# Antibody binder against a Se/S carrier-like domain: design notes

The target was a putative Se/S carrier protein-like domain-containing protein from an unclassified Nitrospinota bacterium, and the binder was an antibody Fv. All structures and binding effects here were computed, not measured, and may be wrong. Residues are numbered sequentially along each chain, not by an antibody scheme.

Target: MIEENIALFISTHETLRAEKILKSENIDFKTVIKPRTITSECGFGLKFNSHYREKILIICKNNNLRLIGIFISIGKDIWKKIELN

Starting design: VH: QVQLVQSGAEVKKPGASVKVSCKASGYTLTSGSISWVRQAPGQGIEWMGWILTRFGNANYAQKVQGRVTMTTDRSTSTAYMDLRSLRSDDTAVYYCARQGNTSPGGKNKEYLIAVWGQGTTVTVSS VL: DVVMTQSPLSLPVTLGQPASISCRSSQSLLLSDGSSGLNWFQQRPGQSPRRLIYKASNRDSGVPDRFSGSGSGTDFTLKISRVEAEDVGFYYCMQNVVSPATFGGGTKVEIK

This is the structural model for those sequences.
């Protein structure tokens, strides 16, 4: 199964900045409530298809977006942090 | 109206290079990505790569890695695909394409390659 | 890379009759929302490809009702309920879920 990805940023401010930047780059994403199984804190993440992952990583780097990580679904309500090199 | 207008047909000898242009019309090529594909005579469509137009980062298909360079010129809203060391099996129609807009209220459309250039025929023959 | 296999390669049809084109992917195209990331494109003679169907079964804007897509996971079908003369051309399935994007080999639809 090709999985949906959730990107998490260090703050709500960074998440809003990421939304604006990714929208301007025509990345198809949806803002979602952060799954509790990733962290216990309330917050938002950006959900996108794995096809966009490489583009999103490049965009984040070029804009100095402070990314905590990208998480993929590996089962019902189970998320795994992707190792980023 | 958004359009991608490509450069004209090219006839090349093996070992030469070709640089195909793809000019955006109806919007500025300041963001998003441009993909390049090709279609050999009587064959299916083969993906060659994409470039992020704002930043210049590109990703190339393994089959053409090392022989292709994709670039953009933001001042002219033009993307380029430069294919070097041409072989007869590079004979094809080359297309640029960009992701279409997600419609308001539309479903998740993460695969929209909806705007295509008219194509550029490249013929490689001795 | 994900291999997309289409059949048949050539499909001669009689006007007004149905046509069916099959596409199989070498790995699942299922998304977490239960849909499949499979697209169908039409390329009329001398024209650029045009998208007909996205996410396996959704018609793109302006695509006639006679076109329908079905299937899930690895097996997909494009159907034309009643073939018209303007439907002549090539049809391609395509996935853009796993990088790099890959296309099927194409199916030529022609009037016999």
């Amino acid at each position: 199964m090709i999985e949906e990805n959730i990107a998490l940023f260090i703050s709500t401010h960074e998440t809003l900045r990421a939304e604006k930047i990714l929208k301007s780059e025509n990345i198809d994403f949806k803002t979602v409530i952060k799954p509790r199984t990733i962290t216990s804190e309330c917050g938002f993440g950006l959900k996108f298809n794995s096809h966009y992952r490489e583009k999103i990583l490049i965009i984040c780097k070029n804009n100095n977006l402070r990314l905590i990580g990208i998480f993929i679904s590996i089962g019902k309500d189970i998320w795994k942090k992707i190792e980023l090199n | 109206q958004v359009q991608l207008v490509q450069s004209g047909a090219e006839v090349k000898k093996p070992g030469a290079s070709v640089k195909v242009s793809c000019k955006a019309s109806g919007y500025t090529l300041t963001s998003g990505s441009i993909s390049w594909v090709r279609q050999a005579p009587g064959q299916g469509i083969e993906w060659m790569g994409w470039i992020l137009t704002r930043f210049g980062n590109a990703n190339y298909a393994q089959k053409v890695q090392g022989r292709v360079t994709m670039t953009t010129d933001r001042s002219t809203s033009t993307a380029y695909m430069d294919l070097r060391s041409l072989r007869s099996d590079d004979t094809a129609v080359y297309y640029c394409a960009r992701q279409g807009n997600t419609s308001p209220g539309g479903k998740n459309k993460e695969y929209l390659i909806a705007v295509w250039g008219q194509g550029t025929t490249v013929t490689v023959s001795s | 890379d994900v291999v997309m296999t289409q059949s048949p390669l050539s499909l001669p049809v009689t006007l007004g009759q149905p046509a069916s084109i099959s596409c199989r992917s070498s790995q699942s195209l299922l998304l977490s929302d239960g849909s499949s990331g499979l697209n169908w494109f039409q390329q009329r003679p001398g024209q650029s490809p045009r998208r007909l169907i996205y996410k396996a079964s959704n018609r793109d804007s302006g695509v006639p009702d006679r076109f329908s897509g079905s299937g899930s996971g690895t097996d997909f079908t494009l159907k034309i309920s009643r073939v018209e003369a303007e439907d002549v051309g090539f049809y391609y399935c395509m996935q853009n879920v796993v990088s790099p994007a890959t296309f099927g080999g194409g199916t030529k639809v022609e009037i016999k």

In the starting model, the heavy chain covered the target's helices. Heavy-chain Trp50 and Leu52 lay against target Lys55 and Ile58, Phe55 rested on Glu25, Ile59 and Asn62, and Arg54 formed a salt bridge with Glu25. Heavy-chain Gln99 hydrogen-bonded to Tyr52 and to the backbone of Asn26. The light chain held the target's N-terminus through Leu30, Val97 and Val98, and reached His51 through Asn96.

1. The first candidate combined three swaps: heavy-chain Tyr111 to Asn in CDR-H3, and light-chain Ser28 to Val and Leu30 to Tyr in CDR-L1. It was likely a looser binder than the working design, by prediction, and was dropped. Leu30 had packed on target Met1 and paired backbone to backbone with Ile2, while Tyr111 and Ser28 made only slight contacts. The new side chains could not be placed reliably, so the contacts leave the result unexplained.

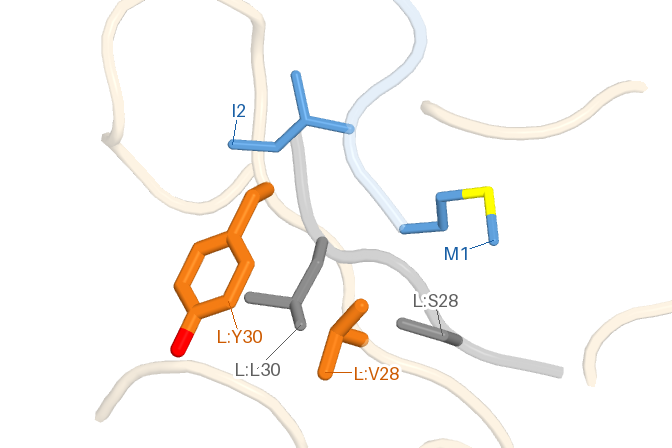
Light-chain Leu30 to Tyr and Ser28 to Val near target Met1 and Ile2, with the old side chains gray, the new ones orange and the target's residues blue. These views use one predicted model apiece and draw its polar contacts as dashes; only those that persist from model to model count as bonds in the text.

2. Three neighboring CDR-H3 swaps came next: heavy-chain Asn108 to Gly, Lys109 to Tyr and Glu110 to Asp. Against the target, this candidate was predicted to perform far worse than the working design, which stayed in place. Glu110 had used its backbone to hydrogen-bond with target Asp28 and Tyr52, although its acidic side chain sat close to Asp28. Asn108 and Lys109 only grazed Asp28. With no dependable pose for the variant, no cause can be assigned.

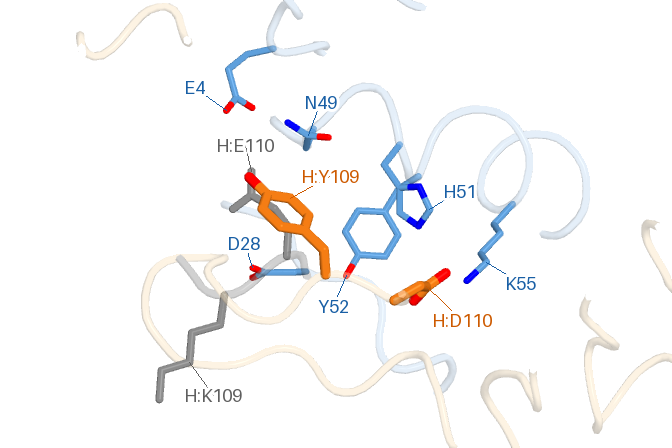
Heavy-chain Glu110 to Asp and Lys109 to Tyr, laid onto the earlier design's pose, near target Asp28 and Tyr52.

3. This candidate carried heavy-chain Arg54 to Gly in CDR-H2, heavy-chain Asn108 to Trp in CDR-H3 and light-chain Ser28 to Ile in CDR-L1. For this binder, association with the target was predicted to be strongly disfavored relative to the working design, which was kept. Arg54 had bridged to target Glu25. Glycine has no charge to offer there, which may have contributed, but the variant's pose was unreliable and the swaps were not separated.

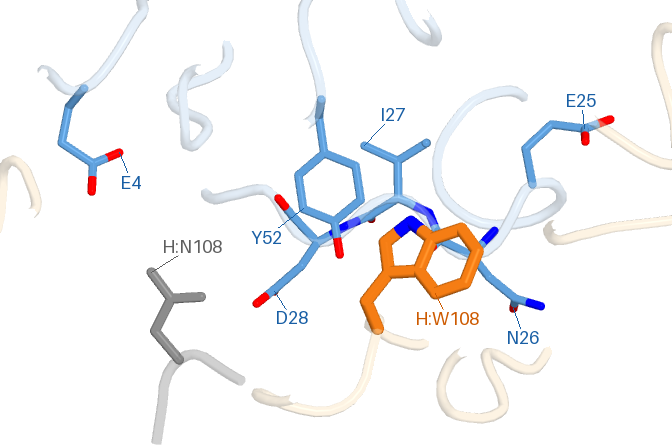
Heavy-chain Asn108 to Trp, laid onto the earlier design's pose, near target Asn26 and Asp28.

4. Heavy-chain Thr53 to Met and Phe55 to Tyr, both in CDR-H2, were joined by light-chain Leu31 to His in CDR-L1. Binding was predicted to go up by a large margin, and this candidate became the working design. Tyr55 kept Phe55's packing on target Glu25, Ile59 and Asn62 and added hydrogen bonds to Glu25 and Asn63. His31 packed on Asn49, while position 53 had no steady contact before or after. The tyrosine hydroxyl, a polar group on an aromatic ring, probably helped, though the gain belongs to the set.

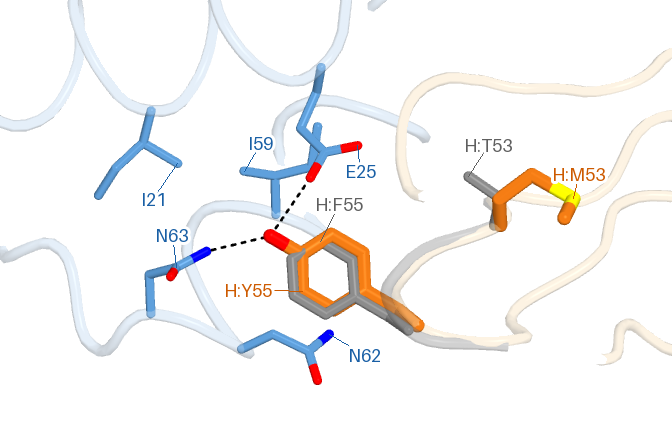
Heavy-chain Phe55 to Tyr and Thr53 to Met beside target Glu25, Ile59, Asn62 and Asn63.

5. Two CDR-H3 swaps followed: heavy-chain Gln99 to Glu and Tyr111 to Gln. The candidate was likely tighter than the working design, by prediction, and replaced it. Gln99 had hydrogen-bonded to Tyr52 and the backbone of Asn26; Glu99 instead hydrogen-bonded to His51 and formed a salt bridge with target Lys55. Tyr111 had touched Tyr52 lightly, and Gln111 held nothing steadily. The opposite charges of Glu99 and Lys55 may account for part of the improvement.

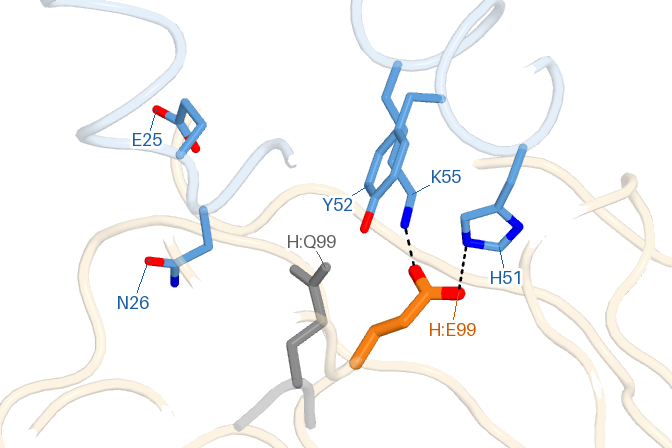
Heavy-chain Gln99 to Glu near target His51, Tyr52 and Lys55.

6. Here heavy-chain Tyr55 to Phe and Asn57 to Ser, in CDR-H2, were combined with light-chain Val97 to His in CDR-L3. Against the target, the candidate was predicted to perform far worse than the working design, which remained. Phe55 still packed on the helices but lost the hydrogen bonds to Glu25 and Asn63. Ser57 kept its contact with Ile58. His97 gave up Val97's packing on Ile2 and Asn49. Losing a greasy contact and a polar one together plausibly hurt, but their shares are unknown.

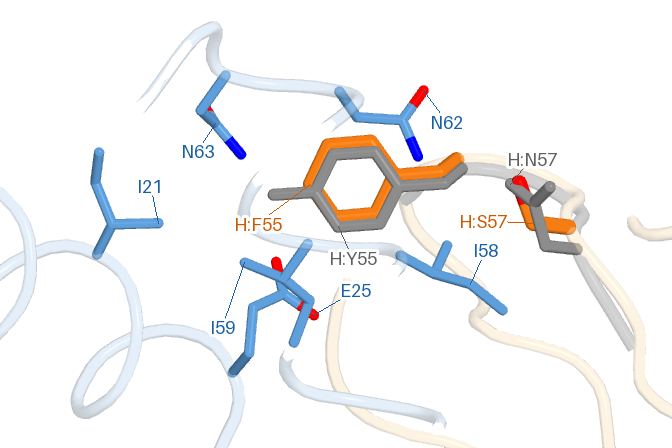
Heavy-chain Tyr55 to Phe and Asn57 to Ser near target Glu25, Ile58 and Asn63.

7. Heavy-chain Ser33 to Arg in CDR-H1 and Tyr55 to Phe in CDR-H2 were tested with light-chain Leu29 to Trp in CDR-L1. For this binder, association was predicted to be much less favorable than for the working design, which was retained. Ser33 had hydrogen-bonded to target Lys55, so arginine would have brought a second positive charge near that lysine, a possible source of repulsion. The model did not settle on a trustworthy arrangement, and the three effects cannot be separated.

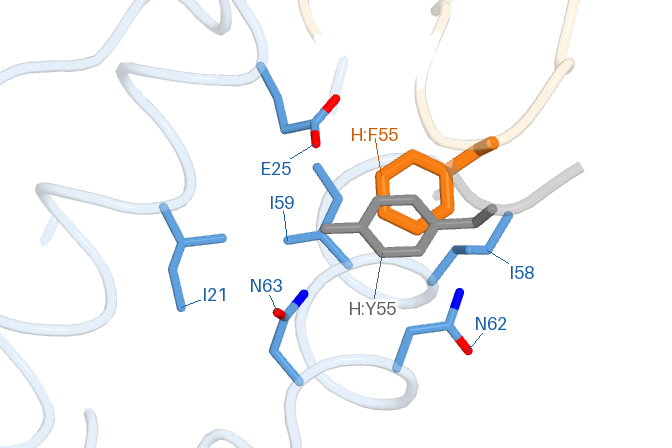
Heavy-chain Tyr55 to Phe near target Glu25, Ile59 and Asn63.

8. Heavy-chain Ile113 to Lys in CDR-H3 was paired with two CDR-L3 swaps, light-chain Ser99 to Glu and Ala101 to Glu. Binding was predicted to go up, and the candidate became the working design. Light-chain Glu101 now packed on target His51, where Ala101 had reached nothing; Glu99 stayed only lightly in touch with His51, and Lys113 made no steady contact. Elsewhere, the unchanged light-chain Lys55 formed a salt bridge with target Asp28. That pairing of opposite charges may have helped, though no swap made it directly.

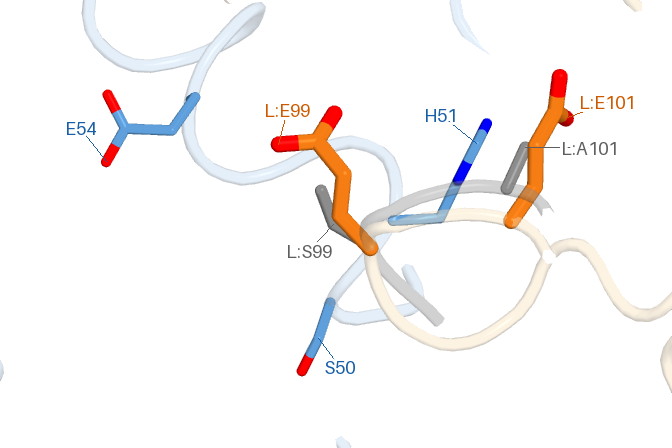
Light-chain Ser99 to Glu and Ala101 to Glu near target Ser50, His51 and Glu54.

9. The next pair was heavy-chain Leu52 to Gln in CDR-H2 and Asn101 to His in CDR-H3. The candidate was likely much looser than the working design, by prediction, and was set aside. Gln52 hydrogen-bonded to the backbone of target Lys55 but lost Leu52's packing on Ile58, while His101 gained contacts with Asn26 and Asp28. The binder also shifted, losing heavy-chain Ser33's bond to Lys55 and the light-chain Lys55 salt bridge. A polar side chain probably suited the greasy Ile58 poorly.

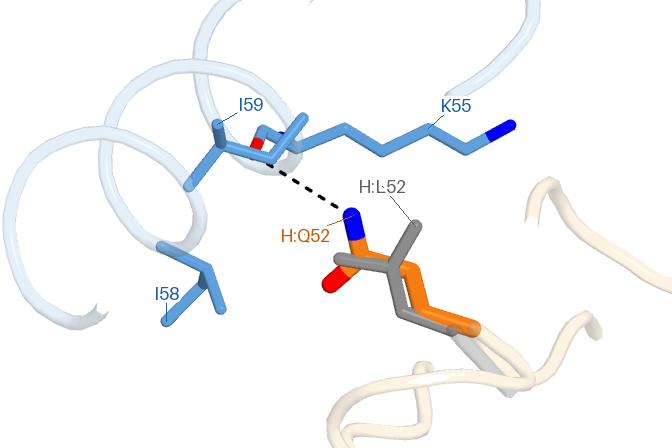
Heavy-chain Leu52 to Gln near target Lys55, Ile58 and Ile59.

10. Heavy-chain Leu52 to Gln appeared again, now with light-chain Leu29 to Ile in CDR-L1. Against the target, this candidate was predicted to perform far worse than the working design, which stood. Leu52 had packed on Lys55 and Ile58, and Leu29 had brushed Ile2. The new pose was too uncertain to read, but the result is consistent with glutamine being a poor replacement for leucine at position 52.

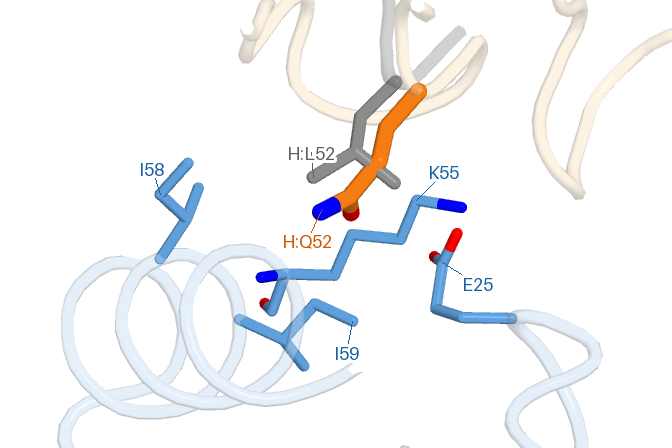
Heavy-chain Leu52 to Gln, laid onto the earlier design's pose, near target Lys55 and Ile58.

11. This candidate had heavy-chain Leu52 to Ile in CDR-H2, heavy-chain Glu99 to Ser in CDR-H3 and light-chain Asn96 to Gln in CDR-L3. Its association with the target was predicted to be disfavored relative to the working design, which was kept. Ile52 still packed on Lys55 and Ile58, and Gln96 still packed on His51. Ser99, however, lost Glu99's hydrogen bond to Tyr52, and Tyr55 lost its bond to Glu25. The shorter, uncharged serine may be the weak point, though it was not tested alone.

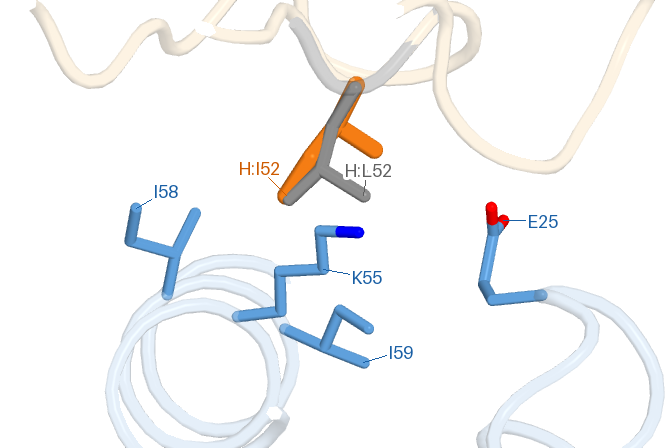
Heavy-chain Leu52 to Ile near target Lys55 and Ile58.

12. Heavy-chain Ser33 to Trp in CDR-H1 was combined with light-chain Leu29 to Trp in CDR-L1 and Val98 to Gly in CDR-L3. Binding was predicted to go up, and this candidate became the working design. Trp33 gave up Ser33's hydrogen bond to Lys55 but packed on Asn26, Ile27, Tyr52 and Lys55. Light-chain Trp29 packed on Ile2, while Gly98 made only light contacts. The larger aromatic surfaces probably outweighed the lost bond, along with the packing that light-chain His31 and Glu101 gave up.

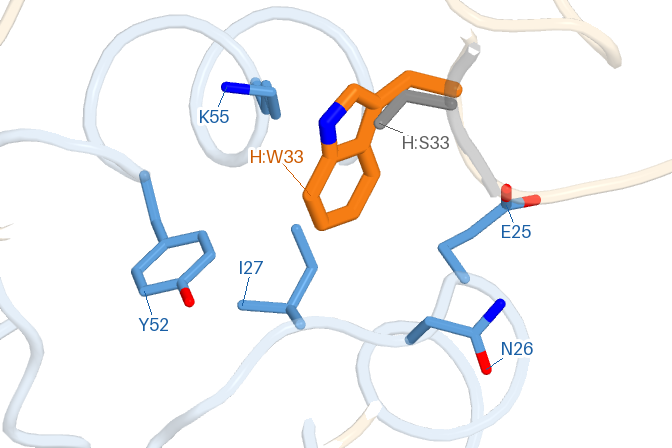
Heavy-chain Ser33 to Trp near target Asn26, Ile27, Tyr52 and Lys55.

13. Three light-chain swaps were made: Gln27 to Ser and Ser35 to Asp in CDR-L1, and Val97 to Leu in CDR-L3. The candidate was likely on par with the working design, by prediction, and was not carried forward. Ser27 still bonded to the N-terminal backbone, and Leu97 kept Val97's contacts with Ile2, Asn49, Ser50 and His51. Asp35 bridged to target Lys30 but also sat near the like-charged Asp28, which may have offset the benefit.

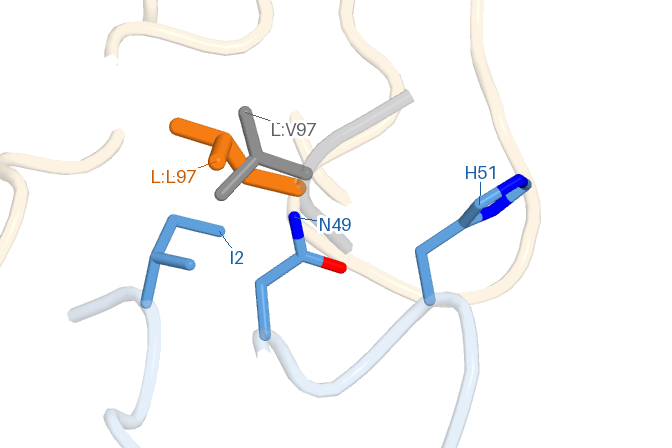
Light-chain Val97 to Leu near target Ile2, Asn49 and His51.

14. Heavy-chain Arg54 to Lys in CDR-H2 was tried with light-chain Ser28 to Ala in CDR-L1 and Glu99 to Gln in CDR-L3. Against the target, it was predicted to perform about as well as the working design, which stayed. Lys54 touched Glu25 only loosely in place of Arg54's salt bridge, while Ala28 and the unchanged Leu30 gained backbone pairing with Ile2. Gln99 kept Glu99's light contacts. Keeping a positive charge near Glu25 may have limited the loss.

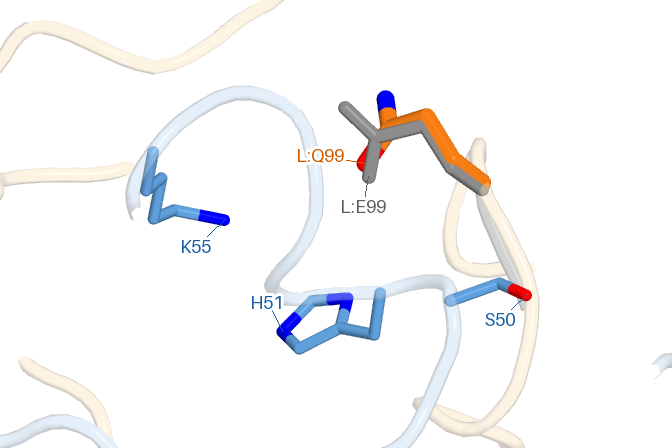
Light-chain Glu99 to Gln near target Ser50, His51 and Lys55.

15. Heavy-chain Gly106 to Tyr in CDR-H3 was joined by light-chain Asp33 to Gln in CDR-L1. Association was predicted to be on par with the working design, which was left unchanged. Tyr106 lightly touched Lys23 and Asn26, little more than Gly106 had done, and Gln33 lost a faint contact with Glu4. Added size at position 106 seemingly found little surface to use.

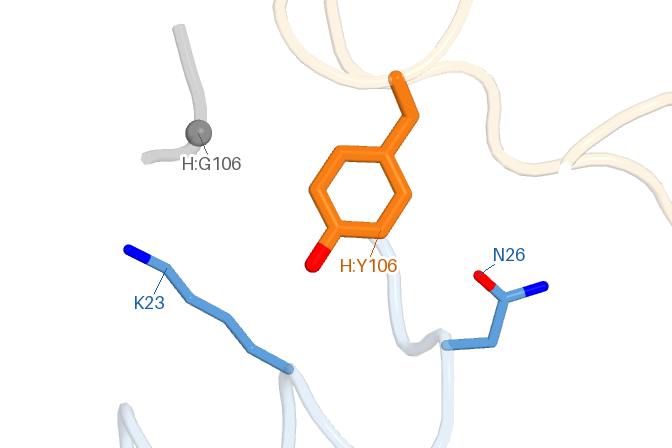
Heavy-chain Gly106 to Tyr near target Lys23 and Asn26, with the old binder laid onto the new pose.

16. Three CDR-L3 swaps were combined: light-chain Gly98 to Val, Glu99 to Asp and Glu101 to Leu. Binding was predicted to stay about the same, and the working design was kept. Val98 packed on Ile2 and Ser50, Asp99 bonded to His51, and Leu101 packed on His51. Against that, light-chain Asn96 lost its packing on His51 and heavy-chain Glu99 lost its bond to Tyr52, so gains and losses may have roughly cancelled.

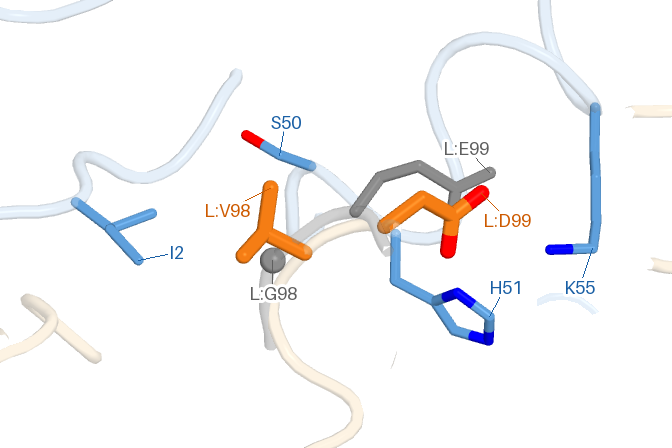
Light-chain Gly98 to Val and Glu99 to Asp near target Ile2, Ser50 and His51.

The best design overall was the candidate from paragraph 12, predicted to bind far better than the starting design.

Final design: VH: QVQLVQSGAEVKKPGASVKVSCKASGYTLTSGWISWVRQAPGQGIEWMGWILMRYGNANYAQKVQGRVTMTTDRSTSTAYMDLRSLRSDDTAVYYCAREGNTSPGGKNKEQLKAVWGQGTTVTVSS VL: DVVMTQSPLSLPVTLGQPASISCRSSQSWLHSDGSSGLNWFQQRPGQSPRRLIYKASNRDSGVPDRFSGSGSGTDFTLKISRVEAEDVGFYYCMQNVGEPETFGGGTKVEIK

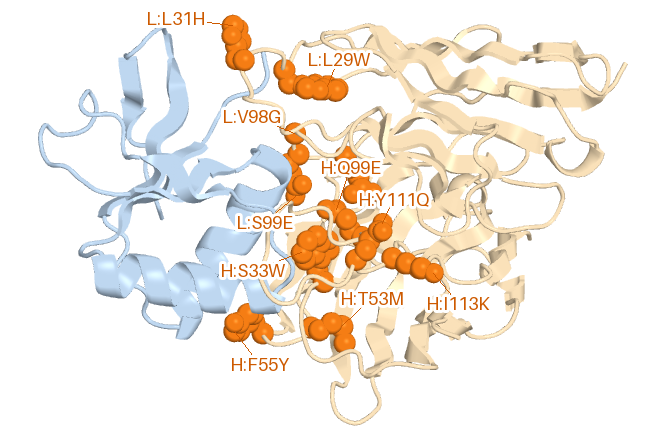
The whole final complex, with the target pale blue, the binder pale orange and the side chains that differ from the start shown as orange spheres.

**What this target wants from a binder**

The predictions favored a heavy chain that covers the helices with greasy and aromatic side chains carrying a few well-placed polar groups. At heavy-chain position 52, leucine against Lys55 and Ile58 looked best kept: both candidates with glutamine fared far worse, and isoleucine kept the contacts but came in a losing set. At position 55, tyrosine was favored over phenylalanine in every comparison, and at position 33 tryptophan appeared in a winning set and arginine in a losing one, though always with other swaps. Charge mattered too: an acid at heavy-chain 99 suited the area around His51, Tyr52 and Lys55, and a positive side chain at 54 suited Glu25. On the light chain, a greasy residue at 97 fitted Ile2 and Asn49, where histidine came in a losing set, and tryptophan at 29 could cover Ile2, although it appeared in both a winning and a losing set. Positions 98, 99 and 101 seemed tolerant. The predictions advise against polar replacements at heavy-chain 52, removing the charge at 54, and disturbing heavy-chain 108 to 110, where the reason for the losses remains unclear.